Biochemist: How does a nanobody grip a site where glycine-containing loops and charged residues lie among the leucine and aromatic side chains of neighbouring helices? The target is a DNA alkylation repair protein from Actinomycetes.

Its sequence is: MGGTEWTADRVLAELTPGMRMRDLFDTAKAATRIAPDELDRLFAEPSYEARLAAVCILDFQARHRLGDLALRETYLRHHDRIDNWGMVDRAAPRVIGATVIGGPYDVLHELAKSPDPYRRRTAMTAPLWFVKYGDDTDVRAGIMIAEVLHADPDPLVHKPVGIYLAHAGDRLPEPLTGFLDKHGTTMPRASYRIAVRKRRPTDSD

The starting nanobody is: EVQLVESGGGLVQAGGSLRLSCVASGIDLYDYYMAWYRQPPGNERDWVATIQKHLTFYADSVKGRFTVSRDNAKNTLYLQMNSLEPEDTATYYCWDTRNDIWGQGTLVTVSS

Folding the sequences together gives this model.
Amino acid sequence: MGGTEWTADRVLAELTPGMRMRDLFDTAKAATRIAPDELDRLFAEPSYEARLAAVCILDFQARHRLGDLALRETYLRHHDRIDNWGMVDRAAPRVIGATVIGGPYDVLHELAKSPDPYRRRTAMTAPLWFVKYGDDTDVRAGIMIAEVLHADPDPLVHKPVGIYLAHAGDRLPEPLTGFLDKHGTTMPRASYRIAVRKRRPTDSD
Amino acid sequence: EVQLVESGGGLVQAGGSLRLSCVASGIDLYDYYMAWYRQPPGNERDWVATIQKHLTFYADSVKGRFTVSRDNAKNTLYLQMNSLEPEDTATYYCWDTRNDIWGQGTLVTVSS
């Protein structure tokens, strides 16, 4: 199989409904040399597993192609097909976040204003790349996205806001304190609880 | 106009060291992801290393032996290659990922 070219049909042959996520990830990792038009075919598939595999392939490609705008364009072009929180969380930091670290941040603001809660989730999840790899300017830019989204009505956005703020606060405690002073009473409870979790003794939080 | 020019390739014995350079014009290297790729004879180009600002990432096959760095004053990207093995024989390219600009390549040959 290593010498055989990866196609959408070859990927689909490995996928079954309800398969273990480990097996799906292994298939996606093996298929990173798939041609772009074959990857587009996977995004066009109706099945959850095919679309998740397409997103995972894109994320594995990005590990060696950090900052490649072609991968970002593929993700954004297919975002109507990226309609599960797991798909967003898998790829947004590397596929989107790596292209906006260092600025400009306009694509995050465009996503944050979208009527689609999955695009808003992408806007808040992508900056997790900044918490690990960015400088203080990048981390503050992600805090600005959290400010736009802090009272978002959709539960899909609540967890990413809280997670980002918790990690950003580890880097920039005073900006987090200021954020919570300004917005803490208007944030959804789930977002607030996660944002302040760093003070709780928990296992591998 | 953006241009990338690699240099520093050559013949080296196994276990030896070599430093490749990639001089950029028309862009500021600090703000972009820059990558090193290599193409072994008769094979496809394989990723070697990536740098952006202070962040570095390496392929498993070169981790611990190769170091990517840059000199912002000279607008030059470097690849320091230590403990070279015959399997490292390849044409090495630098790549500007955002502009999709490749250099011409520099050949590295590692003799046993």

Structural biologist: It has to cover the nonpolar groups while finding partners for any polar groups it takes out of water. All the structures and binding outcomes we discuss are computed, not measured. Numbering runs sequentially along each chain, without an antibody scheme, and each step mutates the parent, meaning the best nanobody so far.

Biochemist: After H54G, in CDR2, how well does the nanobody bind?

Structural biologist: Less well than before, the prediction says. Glycine removes the imidazole and may loosen the loop, but neither version has a reliable placement on the target, so contacts offer no explanation. H54 stays.

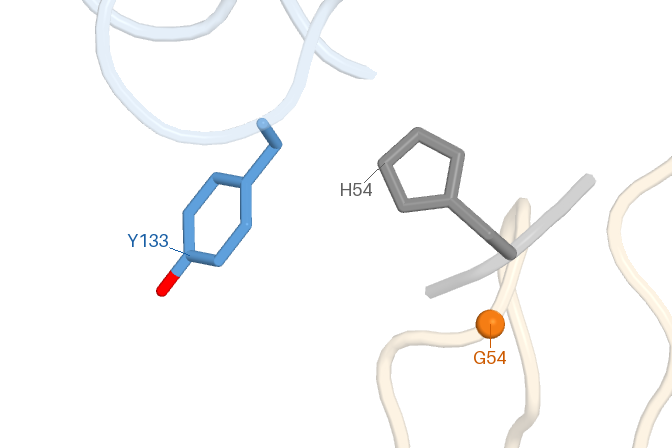
H54G near target Y133, with the old side chain gray, the new residue orange and the target blue. Each close-up shows one of several predicted models, with close polar atoms joined by dashes; the discussion ignores those that don't recur across predictions.

Biochemist: If we make T97N, in CDR3, do we lose affinity?

Structural biologist: Yes, predicted affinity falls. A branched, hydroxyl-bearing side chain becomes a longer amide. With the docking uncertain for both, I cannot name a lost interaction. We keep threonine.

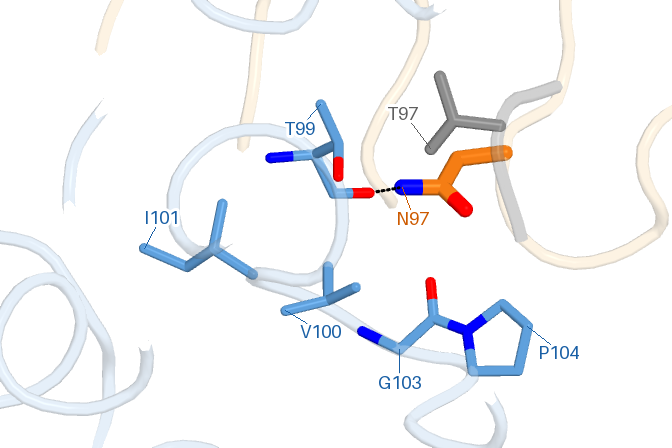
T97N with target T99, I101, G103 and P104, the parent overlaid on the variant's pose.

Biochemist: Does Y33I, in CDR1, leave binding intact?

Structural biologist: No, it is predicted to impair binding. Isoleucine is hydrophobic but lacks tyrosine's flat ring and hydroxyl. The binding geometry remains unresolved, and the parent is unchanged.

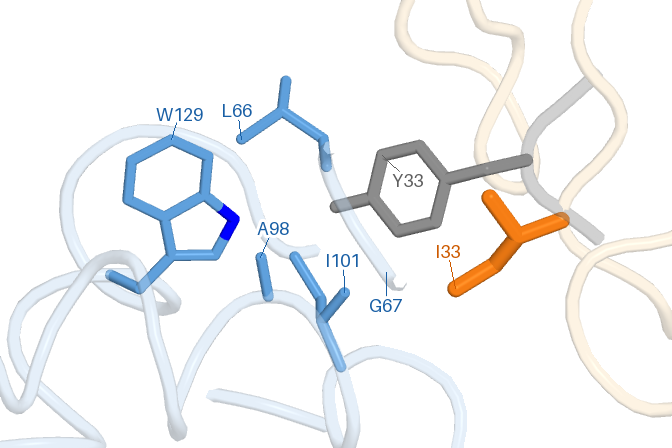
Y33I among target L66, G67, A98, I101 and W129.

Biochemist: Any binding benefit from R98Y, in CDR3?

Structural biologist: None, it is a predicted liability. Trading a flexible cation for an aromatic ring yields no dependable complex, so the cause is unclear and the mutation is dropped.

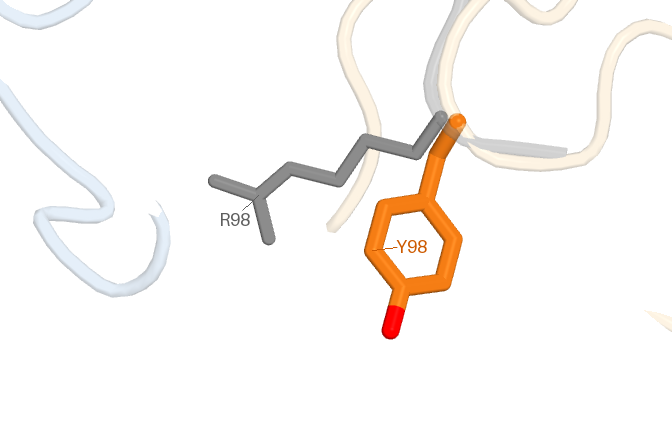
R98Y, the parent overlaid on the variant's pose, with no target residue close enough to draw.

Biochemist: Is the R98V variant a stronger or weaker binder than the parent?

Structural biologist: Weaker, as modelled, and again without a settled placement. Both a small and a large neutral replacement fall short, so arginine's charge or reach may matter. It stays.

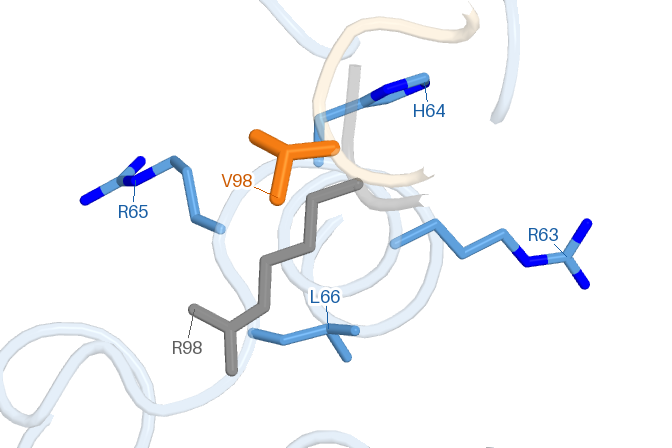
R98V with target R63, H64, R65 and L66, the parent overlaid on the variant's pose.

Biochemist: How well does it bind after K53E, in CDR2?

Structural biologist: Probably less well, going by the prediction. The mutation turns a positive charge negative, though there are no trustworthy contacts to show why that hurts. The starting design is still the parent.

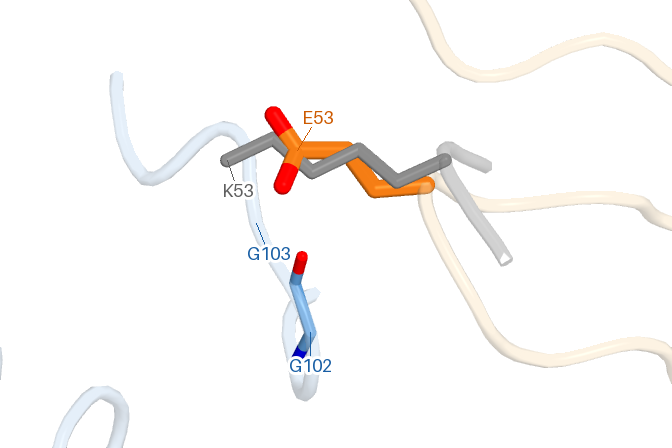
K53E with target G102 and G103, the parent overlaid on the variant's pose.

Biochemist: If we make F57W, also in CDR2, do we lose affinity?

Structural biologist: No, we gain a great deal of predicted affinity. Where the phenylalanine version had no clear placement, the nanobody now docks credibly, with W57 resting against target L66 and Y133. I infer that the larger indole spans the loop leucine and the helix tyrosine better than a phenyl ring can. F57W is carried forward.

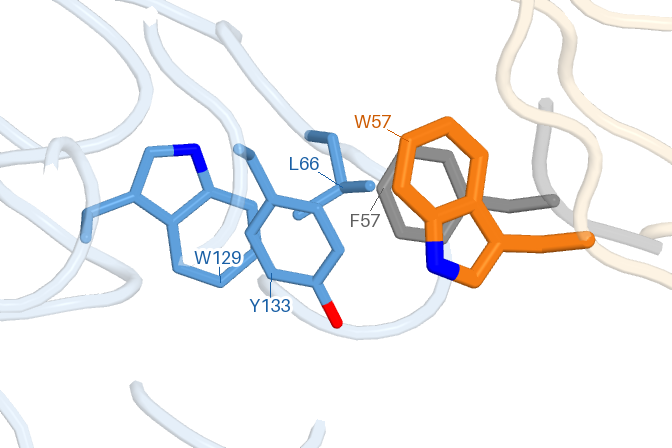
F57W beside target L66, W129 and Y133.

Biochemist: Does D100Q, in CDR3, leave this new parent's binding intact?

Structural biologist: No, modelled binding suffers. D100 has no persistent partner on the target, and the neutral glutamine only grazes target D68. Nearby, the nanobody's T97 loses its hydrogen bond to the backbone of target L66 and leans on G67 instead. That may be a poor exchange, and we keep aspartate.

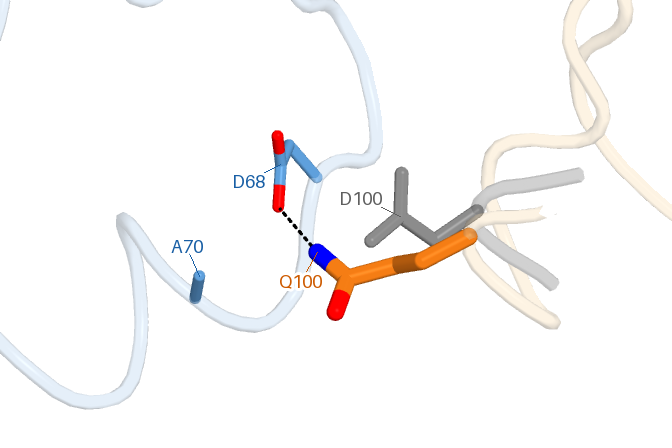
D100Q near target D68 and A70.

Biochemist: Any benefit from Y33L?

Structural biologist: None, it is a large predicted liability. In the parent, Y33 nestles against target L66, G67, A98 and I101, and hydrogen-bonds to W129 and the A98 backbone. With leucine, the docking becomes unreliable. This spot seems to need polar pairing as well as nonpolar cover, and a leucine side chain offers only the latter. Y33 stays.

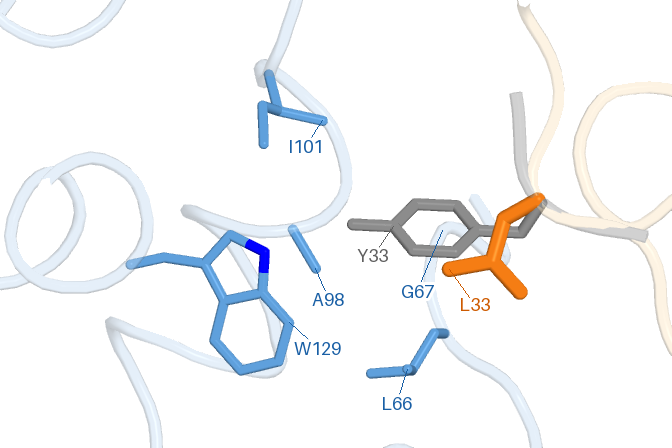
Y33L overlaid on the parent's pose, with target L66, G67, A98, I101 and W129.

Biochemist: Is the R98L variant stronger or weaker than the parent?

Structural biologist: Far weaker in the prediction. R98 only brushes target L69, I101 and G103, yet leucine leaves no well-defined complex. Such light contacts do not explain so large a loss. Arginine is retained.

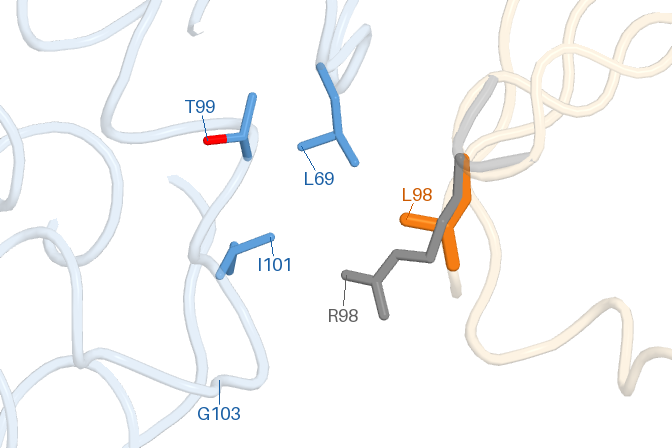
R98L overlaid on the parent's pose, with target L69, T99, I101 and G103.

Biochemist: After D31R, in CDR1, how well does it bind?

Structural biologist: Far better than before, by prediction. The aspartate makes no lasting target contact, whereas the longer arginine lies against target G102. Elsewhere, the nanobody's Y32 gains a hydrogen bond to the backbone of target G103, and its R98 gains one to the backbone of target T99, while Y33 gives up its bond to target A98.

Glycine leaves the main chain accessible, so a closer fit along this loop plausibly underlies the gain. Despite the charge reversal, R31 shows no salt bridge. The parent becomes F57W+D31R.

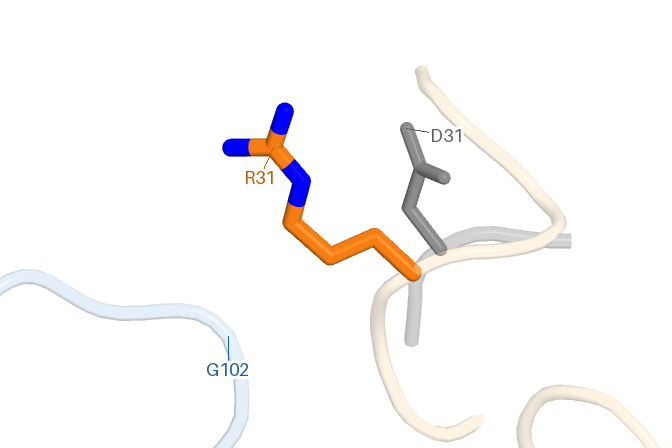
D31R beside target G102.

Biochemist: If we now make Y33H, do we lose affinity?

Structural biologist: Yes, computed affinity falls sharply. In this parent, Y33 sits against target L66, G67 and A98 and hydrogen-bonds to W129. The histidine variant has no convincing placement. Its ring is aromatic and polar, but perhaps too short to both fill the space and reach W129. We keep tyrosine.

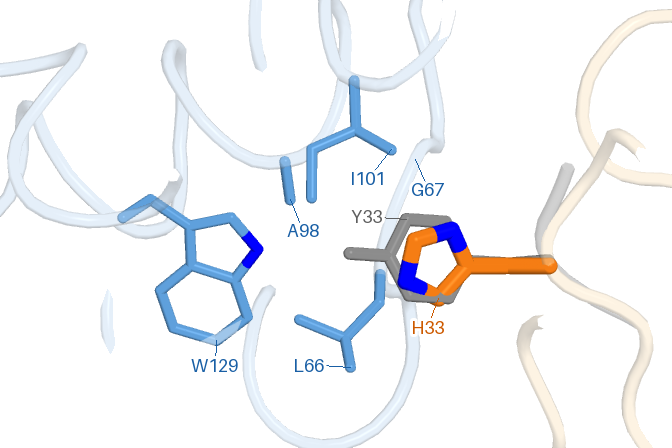
Y33H overlaid on the parent's pose, with target L66, G67, A98, I101 and W129.

Biochemist: With R31 present, does D100Q leave binding intact?

Structural biologist: No, it severely impairs predicted binding. D100 still makes no consistent target contact, yet glutamine now leaves the whole docking in doubt. The aspartate might help shape CDR3, but the interface contacts cannot establish that. The parent stands.

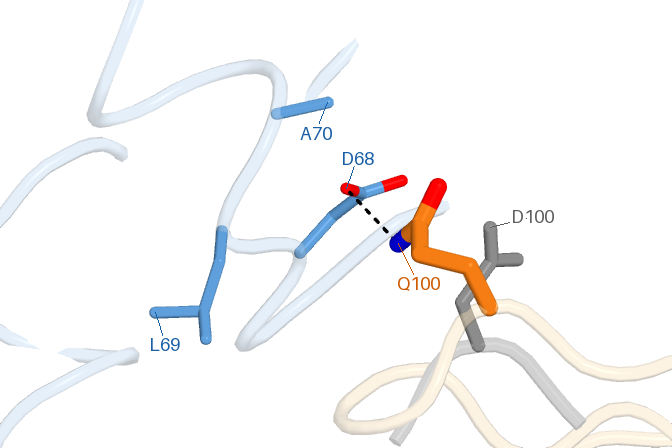
D100Q near target D68, L69 and A70.

Biochemist: Any binding benefit from T97N in this background?

Structural biologist: None, the model makes it a major liability. T97 hydrogen-bonds to the backbone of target L66, and with asparagine no secure arrangement emerges. An amide can also form hydrogen bonds, so I suspect that threonine's shorter reach and branched shape are what suit this position. T97 stays.

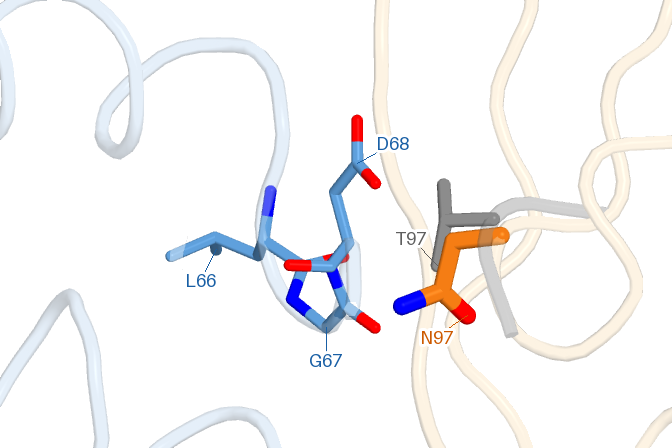
T97N overlaid on the parent's pose, with target L66, G67 and D68.

Biochemist: Is the R98G variant a stronger or weaker binder than the parent?

Structural biologist: Much weaker, as predicted. R98 hydrogen-bonds to the backbone of target T99, while the glycine variant cannot be placed reliably. Added flexibility may contribute, but tyrosine, valine and leucine also lose ground in earlier parents, which points to something arginine itself supplies, perhaps its long, charged, hydrogen-donating side chain. We keep it.

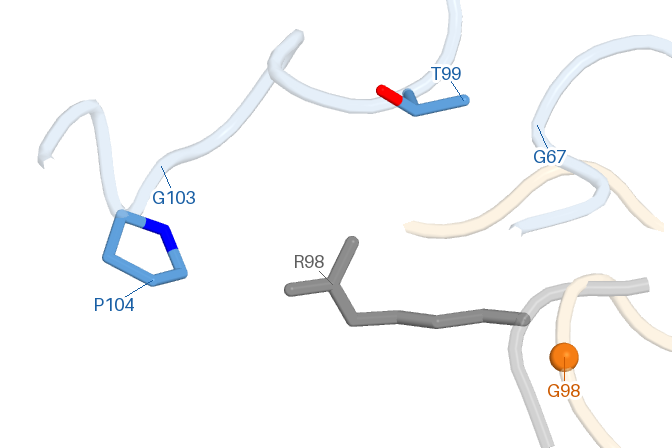
R98G overlaid on the parent's pose, with target G67, T99, G103 and P104.

Biochemist: After Y33L on the F57W+D31R parent, how well does it bind?

Structural biologist: It is expected to bind far less well. Tyrosine's fit against target L66, G67 and A98 gives way to an undefined complex, and a leucine side chain cannot hydrogen-bond to target W129. The contacts that arrive with D31R apparently cannot compensate, so the mutation is dropped.

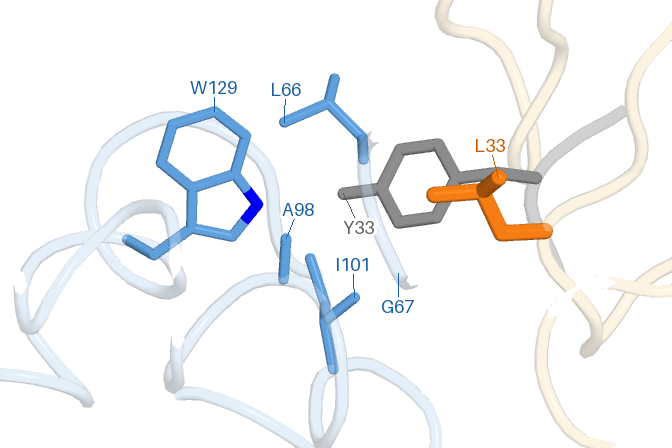
Y33L among target L66, G67, A98, I101 and W129.

Biochemist: If we make Y33T, do we lose affinity?

Structural biologist: Yes, predicted affinity drops steeply, and the docking is again uncertain. Threonine has a hydroxyl, but holds it close to the main chain, probably too far from target W129, and has no ring to lay against L66, G67 and A98. Taken with isoleucine, leucine and histidine, this suggests that the position needs tyrosine's combination of ring, length and polar tip. The parent is unchanged.

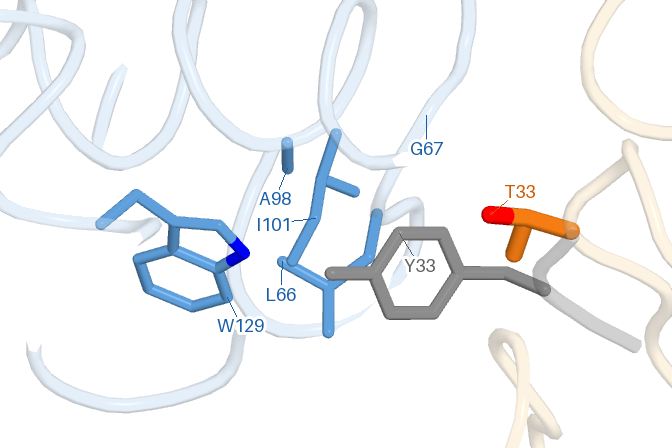
Y33T among target L66, G67, A98, I101 and W129.

Biochemist: Which design comes out best overall?

Structural biologist: F57W+D31R. It is predicted to bind far better than the start, although confidence in its modelled interface is only moderate.

Its sequence is: EVQLVESGGGLVQAGGSLRLSCVASGIDLYRYYMAWYRQPPGNERDWVATIQKHLTWYADSVKGRFTVSRDNAKNTLYLQMNSLEPEDTATYYCWDTRNDIWGQGTLVTVSS

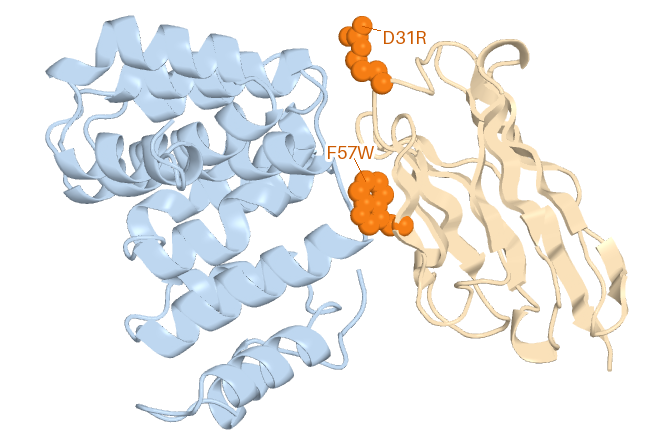
The whole final complex, with the target pale blue, the nanobody pale orange and the side chains from F57W+D31R as orange spheres.

Biochemist: So what does this target want from a binder?

Structural biologist: The predictions favor aromatic side chains around target L66: a tryptophan at nanobody position 57 that also reaches target Y133, and a tyrosine at 33 that also hydrogen-bonds to target W129. They favor close engagement of the target's main chain too. Arginine at 31 lies on target G102, while the nanobody's Y32, T97 and R98 hydrogen-bond to the backbone of target G103, L66 and T99, respectively.

In CDR2, K53 forms a salt bridge with target D135, which argues for a positive charge there, although K53E was tried only before a clear docking emerged.

Other modelled contacts are untested by mutation. The nanobody's L55 meets target Y133, and its W95 lies against target R65 and D68. In the framework, W47 rests on target H64 and Y37 bonds to that residue's backbone, while E44 and D46 form salt bridges with target R33, which also bonds to the backbone of nanobody R45.

The predictions disfavor smaller or aliphatic residues at 33, asparagine at 97, neutral replacements at 98 and, at least in the starting design, glycine at 54. They also favor keeping aspartate at 100: a residue with no steady target contact can still be costly to change.